# Shaping an antibody against bacterial dihydrofolate reductase

A loop tryptophan, with its broad indole ring, is the landmark of this largely polar site on bacterial dihydrofolate reductase, an enzyme of folate metabolism. The binder is an antibody Fv. Structures and changes in binding all come from computation, with nothing measured at the bench.

Target sequence: MRISTIAAVASNGVIGKDNGLVWSLPTDMRFFMETTAGHVVITGRKNYESIPEKYRPLKGRTNIVITRNRDYRAEGAIVVHDLRDALDKAHAMGETECFIIGGGQIYRHALVGNMVDTQYITHVDASPEGDAYYPENAWSNWSEEQLQSHDADEKHDHAYVIKRYERPSS

Starting binder: VH: EVQLVQSGAEVKKPGESLKISCKGSGYTFTEYFIHWVRQAPGQRLEWMGSINTNTGNPAYNQKFKDRFVFSLDTSVSTAYLQISSLKAEDTAVYYCARLRYFYLEYWGQGTTVTVSS VL: DIQMTQSPSSVSASVGDRVTITCSASQGILSNLNWYQQKPGKAPKLLIYHASKLQSGVPSRFSGSGSGTDFTLTISSLQPEDFATYYCQYSLSKPYTFGGGTKLEIK

A model of the two together, with the target as the first chain:
């Protein structure tokens, strides 16, 4: 099973503030939805709860929520208690590529643990204030491919470039 | 305090080898890659490549894929740059640096290498 | 690869002067540009990241601007400690490329 991250990351590493997004990028959101469609998505509880309730669970995807709260319930989602359990469930379902969609602690666990094969990173051309961060150096030494770019416009707060990073072959 | 401390200056002859050390302190060494940058006398800075301090995986700028080897000893929080078959054109200052996202935030003091023909 | 061209290659100025240094990219790079200061015999020091963001501990007399292909570093009132060489650097894609440098000398 391929283990992938997908994130929109500012130039200073910010991915969020106050349990929400720090920008509006509709075409990047479409990239996220299309790329993860039909796959298992894995998220921490706080990141899951940052999605508006009417859009939870994300349609067309198996949603796995990680929390230490054993009483936590998420209608239509699978609740697990650590990242290894989430990955094991995705594998047991016959998943070929699962997506880690946040938040910052889950990204860090997966990347520091050397578990990730692919990173889909939207490099947002901004340096906003924030309180949630993508891990530093996460894509250093990884091979890279540019997938898209988009200028800022009346619907997009910032320009961005989407890259796919692949784990270096030894 | 984050610090990168490099080994001292070296004077070598063509055909010899050397190994530069870069010791990191004030942070968890295996959480941040070490990057190597060269500056020949009077020349611009050149990015040579980097090493993943958790896995030991190096990545080289294509210009530096030969004769230059990055390595680690994580037990002493140290990265190494080894240069073999030294040439006069290898005369330069060699820096190690720690990257934060897309900028080289912390630098070693540099190691001056002189290769006399 | 992205080529970075700095101008001027050197500039002479007096303490108190306003100094502007330019950097041009061979193609559009959005705001993915950093500025470094290097004093003789010293390692480079990060001044500005993401074209205009001041690194912690850098004096407010330094500022950066630009996007796309054309960027400037400005020192609003030159101080004695500002005589150094300044480098721009493209930061988004490998290989990371530096400009040729601009040497700022005392007049």

Binder residues are marked HC (heavy chain) or LC (light chain); unmarked residues are the target's. Numbering runs sequentially along each chain. Each design is built on and compared with the reference, the best so far.

## 1. HC 57, LC 30 and LC 92

Carrying HC p.Asn57Asp/LC p.Leu30Thr/LC p.Leu92Ile, the binder is predicted to bind worse. In the reference, HC Asn57 makes a backbone hydrogen bond with Asn141, LC Leu30 rests against Asp125 and Ala159, and LC Leu92 covers His123 and Val161. The variant cannot be placed reliably, so the cause is unclear.

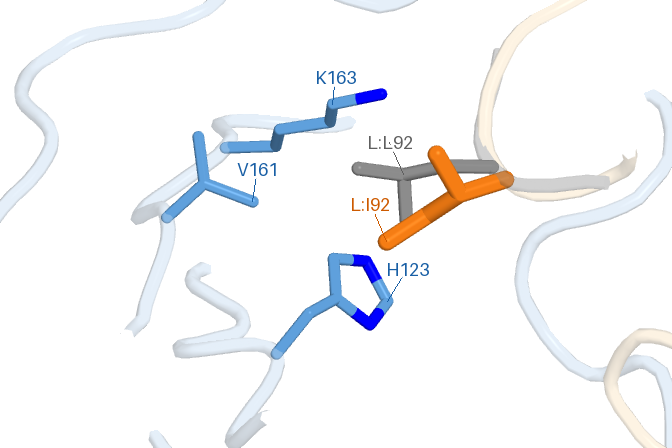
LC p.Leu92Ile beside His123, Val161 and Lys163, with the old side chain gray, the new one orange and target residues blue. Dashes in these pictures mark polar contacts in a single prediction; only those that persist from model to model count as bonds in the text.

## 2. LC 92

LC p.Leu92Phe is predicted to improve binding greatly. This CDR-L3 residue keeps its contacts with His123 and Val161 and now also lies against Lys163. A flat ring seems to cover these strand residues better, outweighing the lost hydrogen bond from LC Ser93 to Lys163. This becomes the reference.

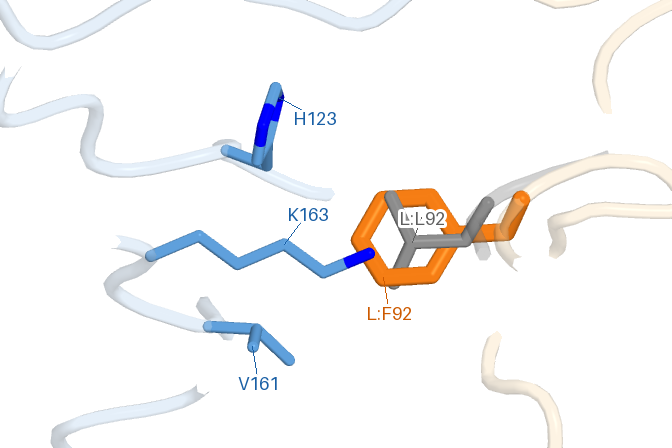
LC p.Leu92Phe beside His123, Val161 and Lys163.

## 3. HC 101, LC 31 and LC 49

In this model, HC p.Tyr101Phe/LC p.Ser31Gln/LC p.Tyr49Asn appears to leave binding about the same. HC Phe101 loses tyrosine's hydrogen bond to the Tyr134 backbone but still sits against Asn12, Gly13, Glu136 and Trp139. LC Gln31 preserves the bonds to Asp125, and framework LC Tyr49 had little contact to lose. The reference stays.

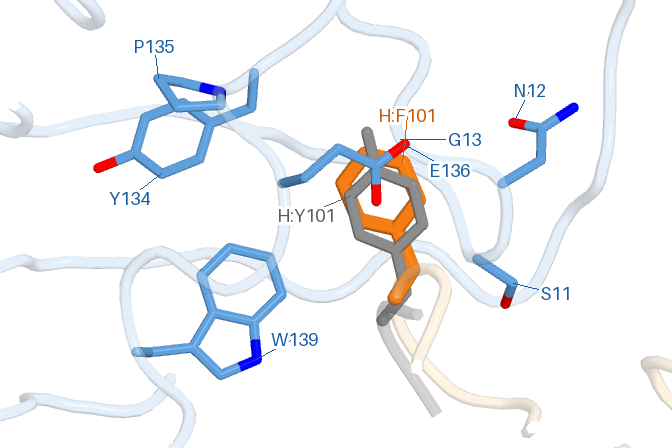
HC p.Tyr101Phe among Asn12, Gly13, Tyr134, Glu136 and Trp139.

## 4. HC 33 and HC 101

When HC p.Phe33Thr/HC p.Tyr101Trp is modelled, the complex is stabilized. HC Thr33 gives up phenylalanine's contact with Asn141 but hydrogen-bonds to Ser140. The larger HC Trp101 reaches Pro135 and bonds to Glu136 and the Asn12 backbone. Either edit could be responsible, and both carry forward.

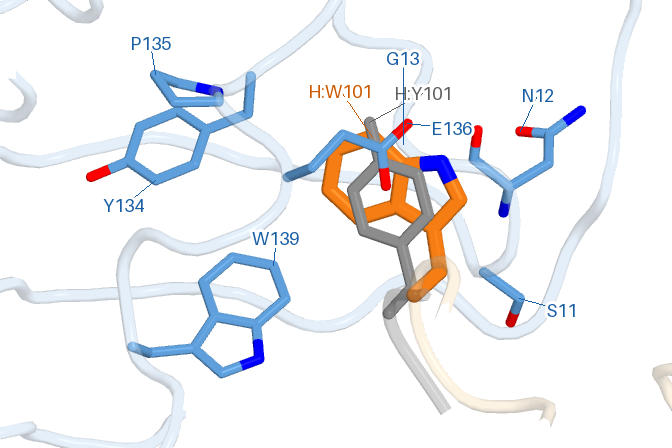
HC p.Tyr101Trp among Asn12, Pro135, Glu136 and Trp139.

## 5. HC 31, HC 55 and LC 50

Introducing HC p.Glu31Leu/HC p.Thr55Ser/LC p.His50Leu is expected to lower binding sharply, and the edits are dropped. No dependable pose emerges. Leucine side chains can supply neither the HC Glu31 salt bridge to Arg108 nor the LC His50 hydrogen bonds to Ser11, Asp125 and Ser127, which may explain the loss.

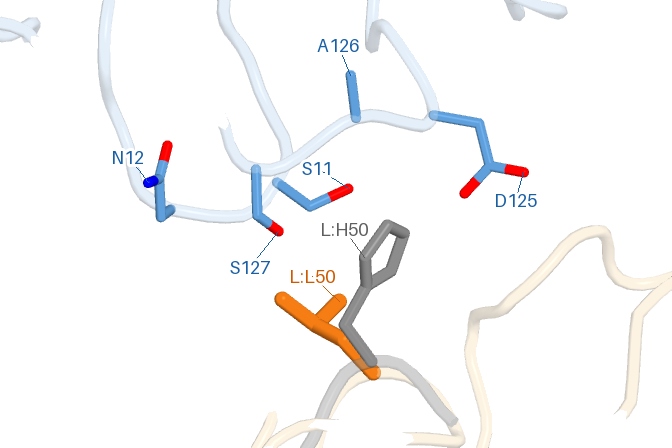
LC p.His50Leu near Ser11, Asp125 and Ser127.

## 6. HC 55, HC 100 and LC 93

In the HC p.Thr55Lys/HC p.Arg100Tyr/LC p.Ser93Trp variant, the predicted interaction is much weaker. HC Arg100 had formed a salt bridge with Glu136, while the other residues only grazed the target. Lost charge pairing or added bulk could be responsible, but the pose is too uncertain to tell.

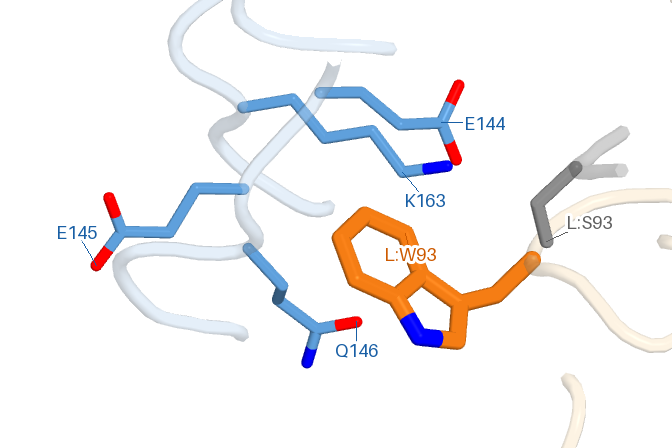
LC p.Ser93Trp near Glu144 and Lys163.

## 7. HC 102 and LC 93

Carrying HC p.Phe102Tyr/LC p.Ser93Met, the binder is markedly impaired in predicted binding. HC Tyr102 gains a hydrogen bond to His123 but loses contact with Trp139, while LC Met93 leans on Lys163. The new bond may be poor compensation for packing against the indole.

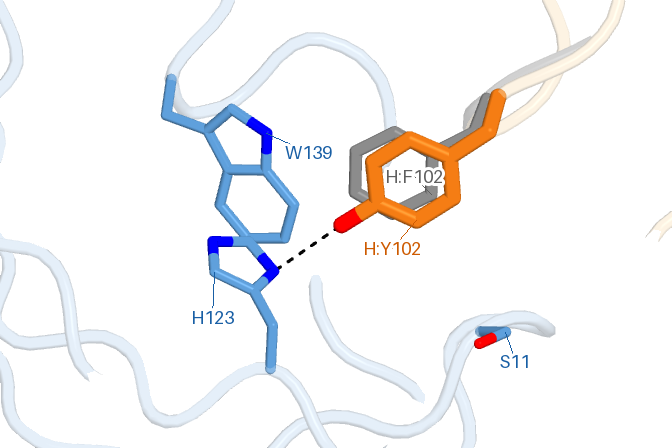
HC p.Phe102Tyr beside Ser11, His123 and Trp139.

## 8. HC 31, HC 50 and LC 93

HC p.Glu31Asp/HC p.Ser50Lys/LC p.Ser93Ile is predicted to impair binding severely, and no credible pose results. The shorter HC Asp31 might fall short of Arg108, and a long lysine may not fit where HC Ser50 bonds to Asn141. LC Ile93 again enlarges a small residue near Lys163.

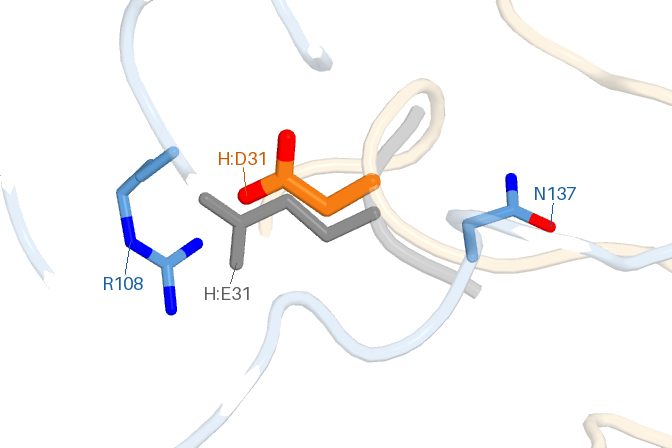
HC p.Glu31Asp near Arg108 and Asn137, overlaid on the earlier design's pose.

## 9. HC 52 and LC 92

In this model, HC p.Asn52Asp/LC p.Phe92Tyr appears to leave the binder worse at binding. HC Asp52 lacks asparagine's donor group and loses the hydrogen bonds to Asn137 and Ser140; neighboring bonds disappear too. LC Tyr92 slips off Val161, perhaps because its hydroxyl suits that nonpolar spot poorly.

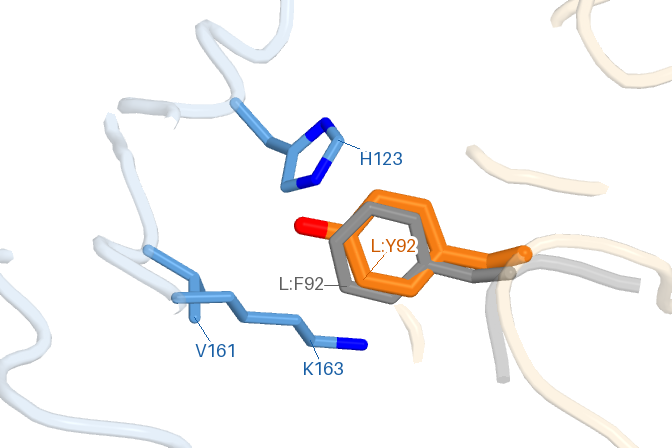
LC p.Phe92Tyr beside His123, Val161 and Lys163.

## 10. LC 31

When LC p.Ser31Asn is modelled, the complex is strongly destabilized and its pose becomes uncertain. In CDR-L1, LC Ser31 bonds to Asp125 through both backbone and side chain. Glutamine kept those bonds in design 3, so geometry seems a likelier problem than size alone.

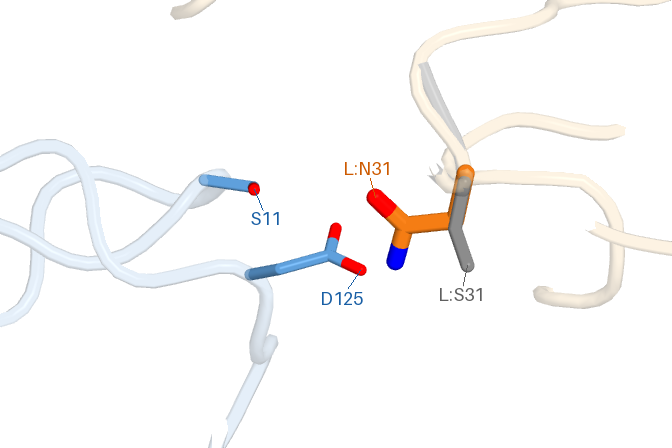
LC p.Ser31Asn near Ser11 and Asp125, overlaid on the earlier design's pose.

## 11. HC 54, LC 94 and LC 96

Introducing HC p.Asn54Phe/LC p.Lys94His/LC p.Tyr96Trp is expected to raise binding. In CDR-H2, HC Phe54 trades a hydrogen bond to Asn114 for hydrophobic contact with helical Val112, a plausible source of the gain. The LC residues make little or no target contact before or after, though they could act indirectly. All three edits enter the reference.

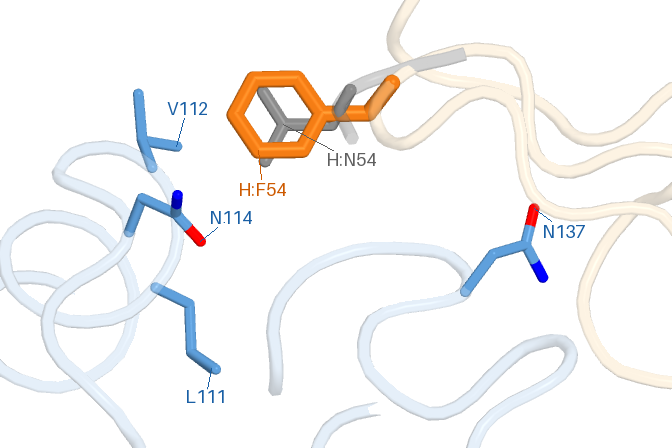
HC p.Asn54Phe near Leu111, Val112 and Asn114.

## 12. HC 32, HC 51 and HC 52

In the HC p.Tyr32Gln/HC p.Ile51Leu/HC p.Asn52Glu variant, the computed interaction is greatly weakened. HC Gln32 replaces ring packing on Glu136 with hydrogen bonds to Glu136 and Asn137, while HC 51 stays marginal. HC Glu52 loses the bond to the Ser140 backbone, again suggesting that this position needs a donor.

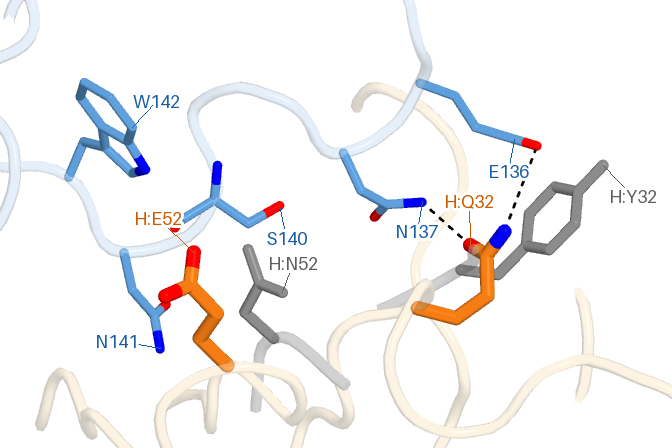
HC p.Asn52Glu/HC p.Tyr32Gln near Glu136, Asn137, Ser140 and Asn141.

## 13. HC 32, HC 50 and LC 92

Carrying HC p.Tyr32Phe/HC p.Ser50Gln/LC p.Phe92Trp, the binder is predicted to bind far worse. HC 32 loses its hydroxyl near Glu136, and larger side chains may crowd Asn141 and the patch around Val161. With no trustworthy pose, these remain guesses.

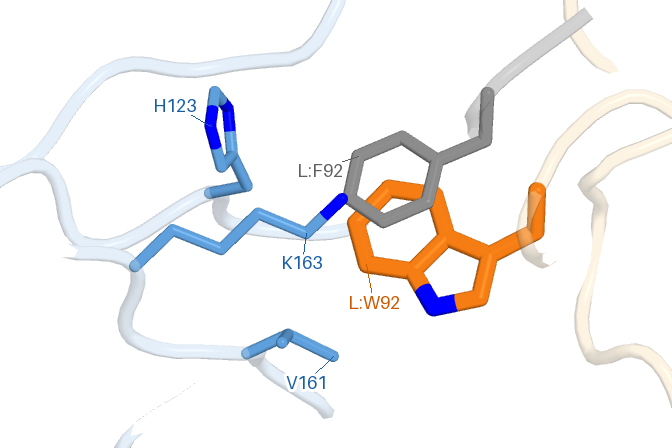
LC p.Phe92Trp near His123, Val161 and Lys163.

## 14. HC 32, HC 33 and LC 31

HC p.Tyr32Ser/HC p.Thr33Asn/LC p.Ser31Arg is predicted to impair binding. Small HC Ser32 hardly reaches Glu136, and HC Asn33 keeps the bond to Ser140 but loses the backbone bond to Asn137. LC Arg31 forms a salt bridge with Asp125, yet the design as a whole falls short.

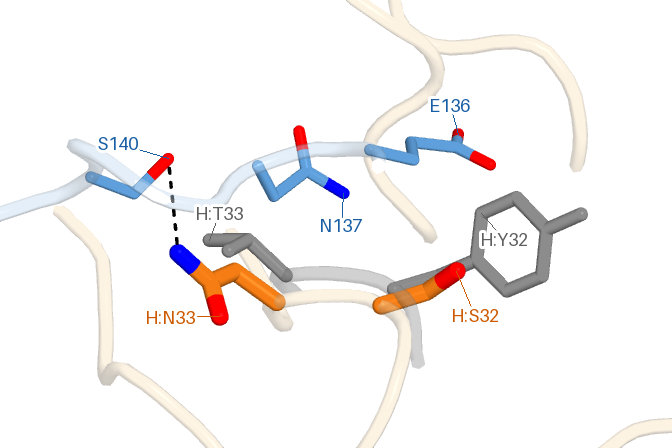
HC p.Thr33Asn/HC p.Tyr32Ser near Glu136, Asn137 and Ser140.

## 15. HC 33 and HC 101

In this model, HC p.Thr33Glu/HC p.Trp101Ile appears to leave the binder much worse at binding. HC Glu33 retains threonine's hydrogen bonds, but HC Ile101 no longer reaches Tyr134, Pro135 or Trp139. This hollow probably needs an aromatic ring, though the added charge may also matter.

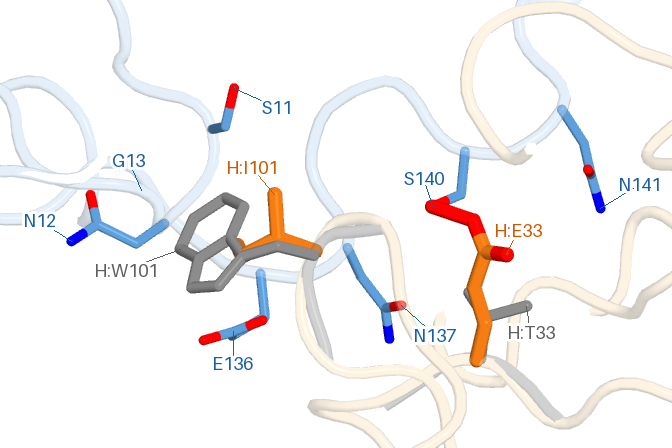
HC p.Trp101Ile/HC p.Thr33Glu near Asn12, Gly13, Glu136 and Ser140.

## 16. HC 99, HC 101 and HC 104

When HC p.Leu99Glu/HC p.Trp101Tyr/HC p.Leu104Phe is modelled, the complex is stabilized. HC Glu99 hydrogen-bonds to Ser140, which leucine only brushed. HC Tyr101 gives up tryptophan's bonds but restores the one to the Tyr134 backbone, and the HC Glu31 salt bridge to Arg108 reappears. HC 104 makes no lasting target contact. These CDR-H3 edits carry forward together, their shares unresolved.

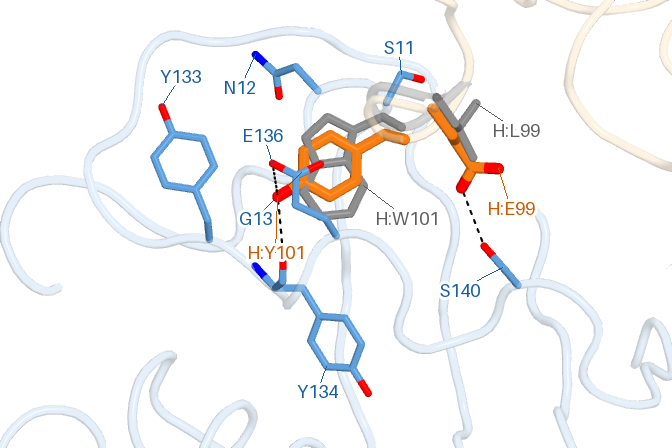
HC p.Trp101Tyr/HC p.Leu99Glu near Asn12, Tyr134, Glu136 and Ser140.

## 17. HC 32, HC 101 and LC 30

Introducing HC p.Tyr32Leu/HC p.Tyr101Phe/LC p.Leu30Lys is expected to lower binding. HC Leu32 and LC Lys30 keep their predecessors' contacts, while HC Phe101 loses the bond to Tyr134 and HC Glu99 loses its bond to Ser140. HC Phe101 was tolerated in design 3, so the missing hydroxyl is an incomplete explanation.

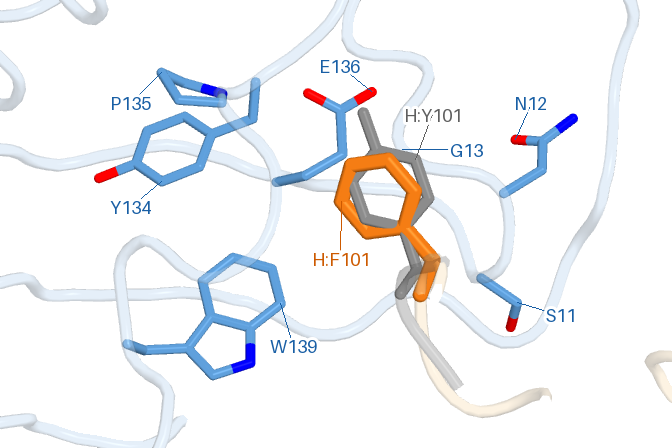
HC p.Tyr101Phe among Asn12, Tyr134, Pro135, Glu136 and Trp139.

## What this target wants

Design 16 is the best overall, with a confidently modelled interface and far better predicted binding than the start. It carries HC p.Phe33Thr/HC p.Asn54Phe/HC p.Leu99Glu/HC p.Leu104Phe/LC p.Leu92Phe/LC p.Lys94His/LC p.Tyr96Trp.

Final binder: VH: EVQLVQSGAEVKKPGESLKISCKGSGYTFTEYTIHWVRQAPGQRLEWMGSINTFTGNPAYNQKFKDRFVFSLDTSVSTAYLQISSLKAEDTAVYYCARERYFYFEYWGQGTTVTVSS VL: DIQMTQSPSSVSASVGDRVTITCSASQGILSNLNWYQQKPGKAPKLLIYHASKLQSGVPSRFSGSGSGTDFTLTISSLQPEDFATYYCQYSFSHPWTFGGGTKLEIK

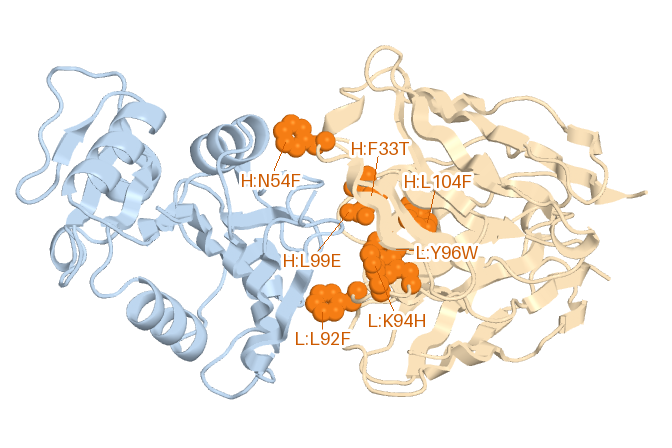
The final complex, with the target pale blue, the binder pale orange and side chains that differ from the start as orange spheres.

The predictions favor aromatic packing: phenylalanine at LC 92 over His123, Val161 and Lys163, the only gain traced to a single edit; tyrosine or tryptophan at HC 101 and phenylalanine at HC 102 against Trp139; and possibly phenylalanine at HC 54 on Val112.

Around these, they favor matched polar partners. HC Thr33, HC Ser50, HC Asn52 and HC Glu99 serve the loop from Asn137 to Asn141, while LC Ser31 and LC His50 hold Asp125. HC Arg100 and HC Tyr32 meet Glu136, and HC Glu31 pairs with Arg108.

The clearest thing to avoid is asparagine at LC 31. On the weaker evidence of combined edits, the predictions also discourage enlarging HC Ser50 or LC Ser93, placing acids at HC 52, replacing HC Tyr32, removing the ring at HC 101, and adding a hydroxyl to LC Phe92 or HC Phe102.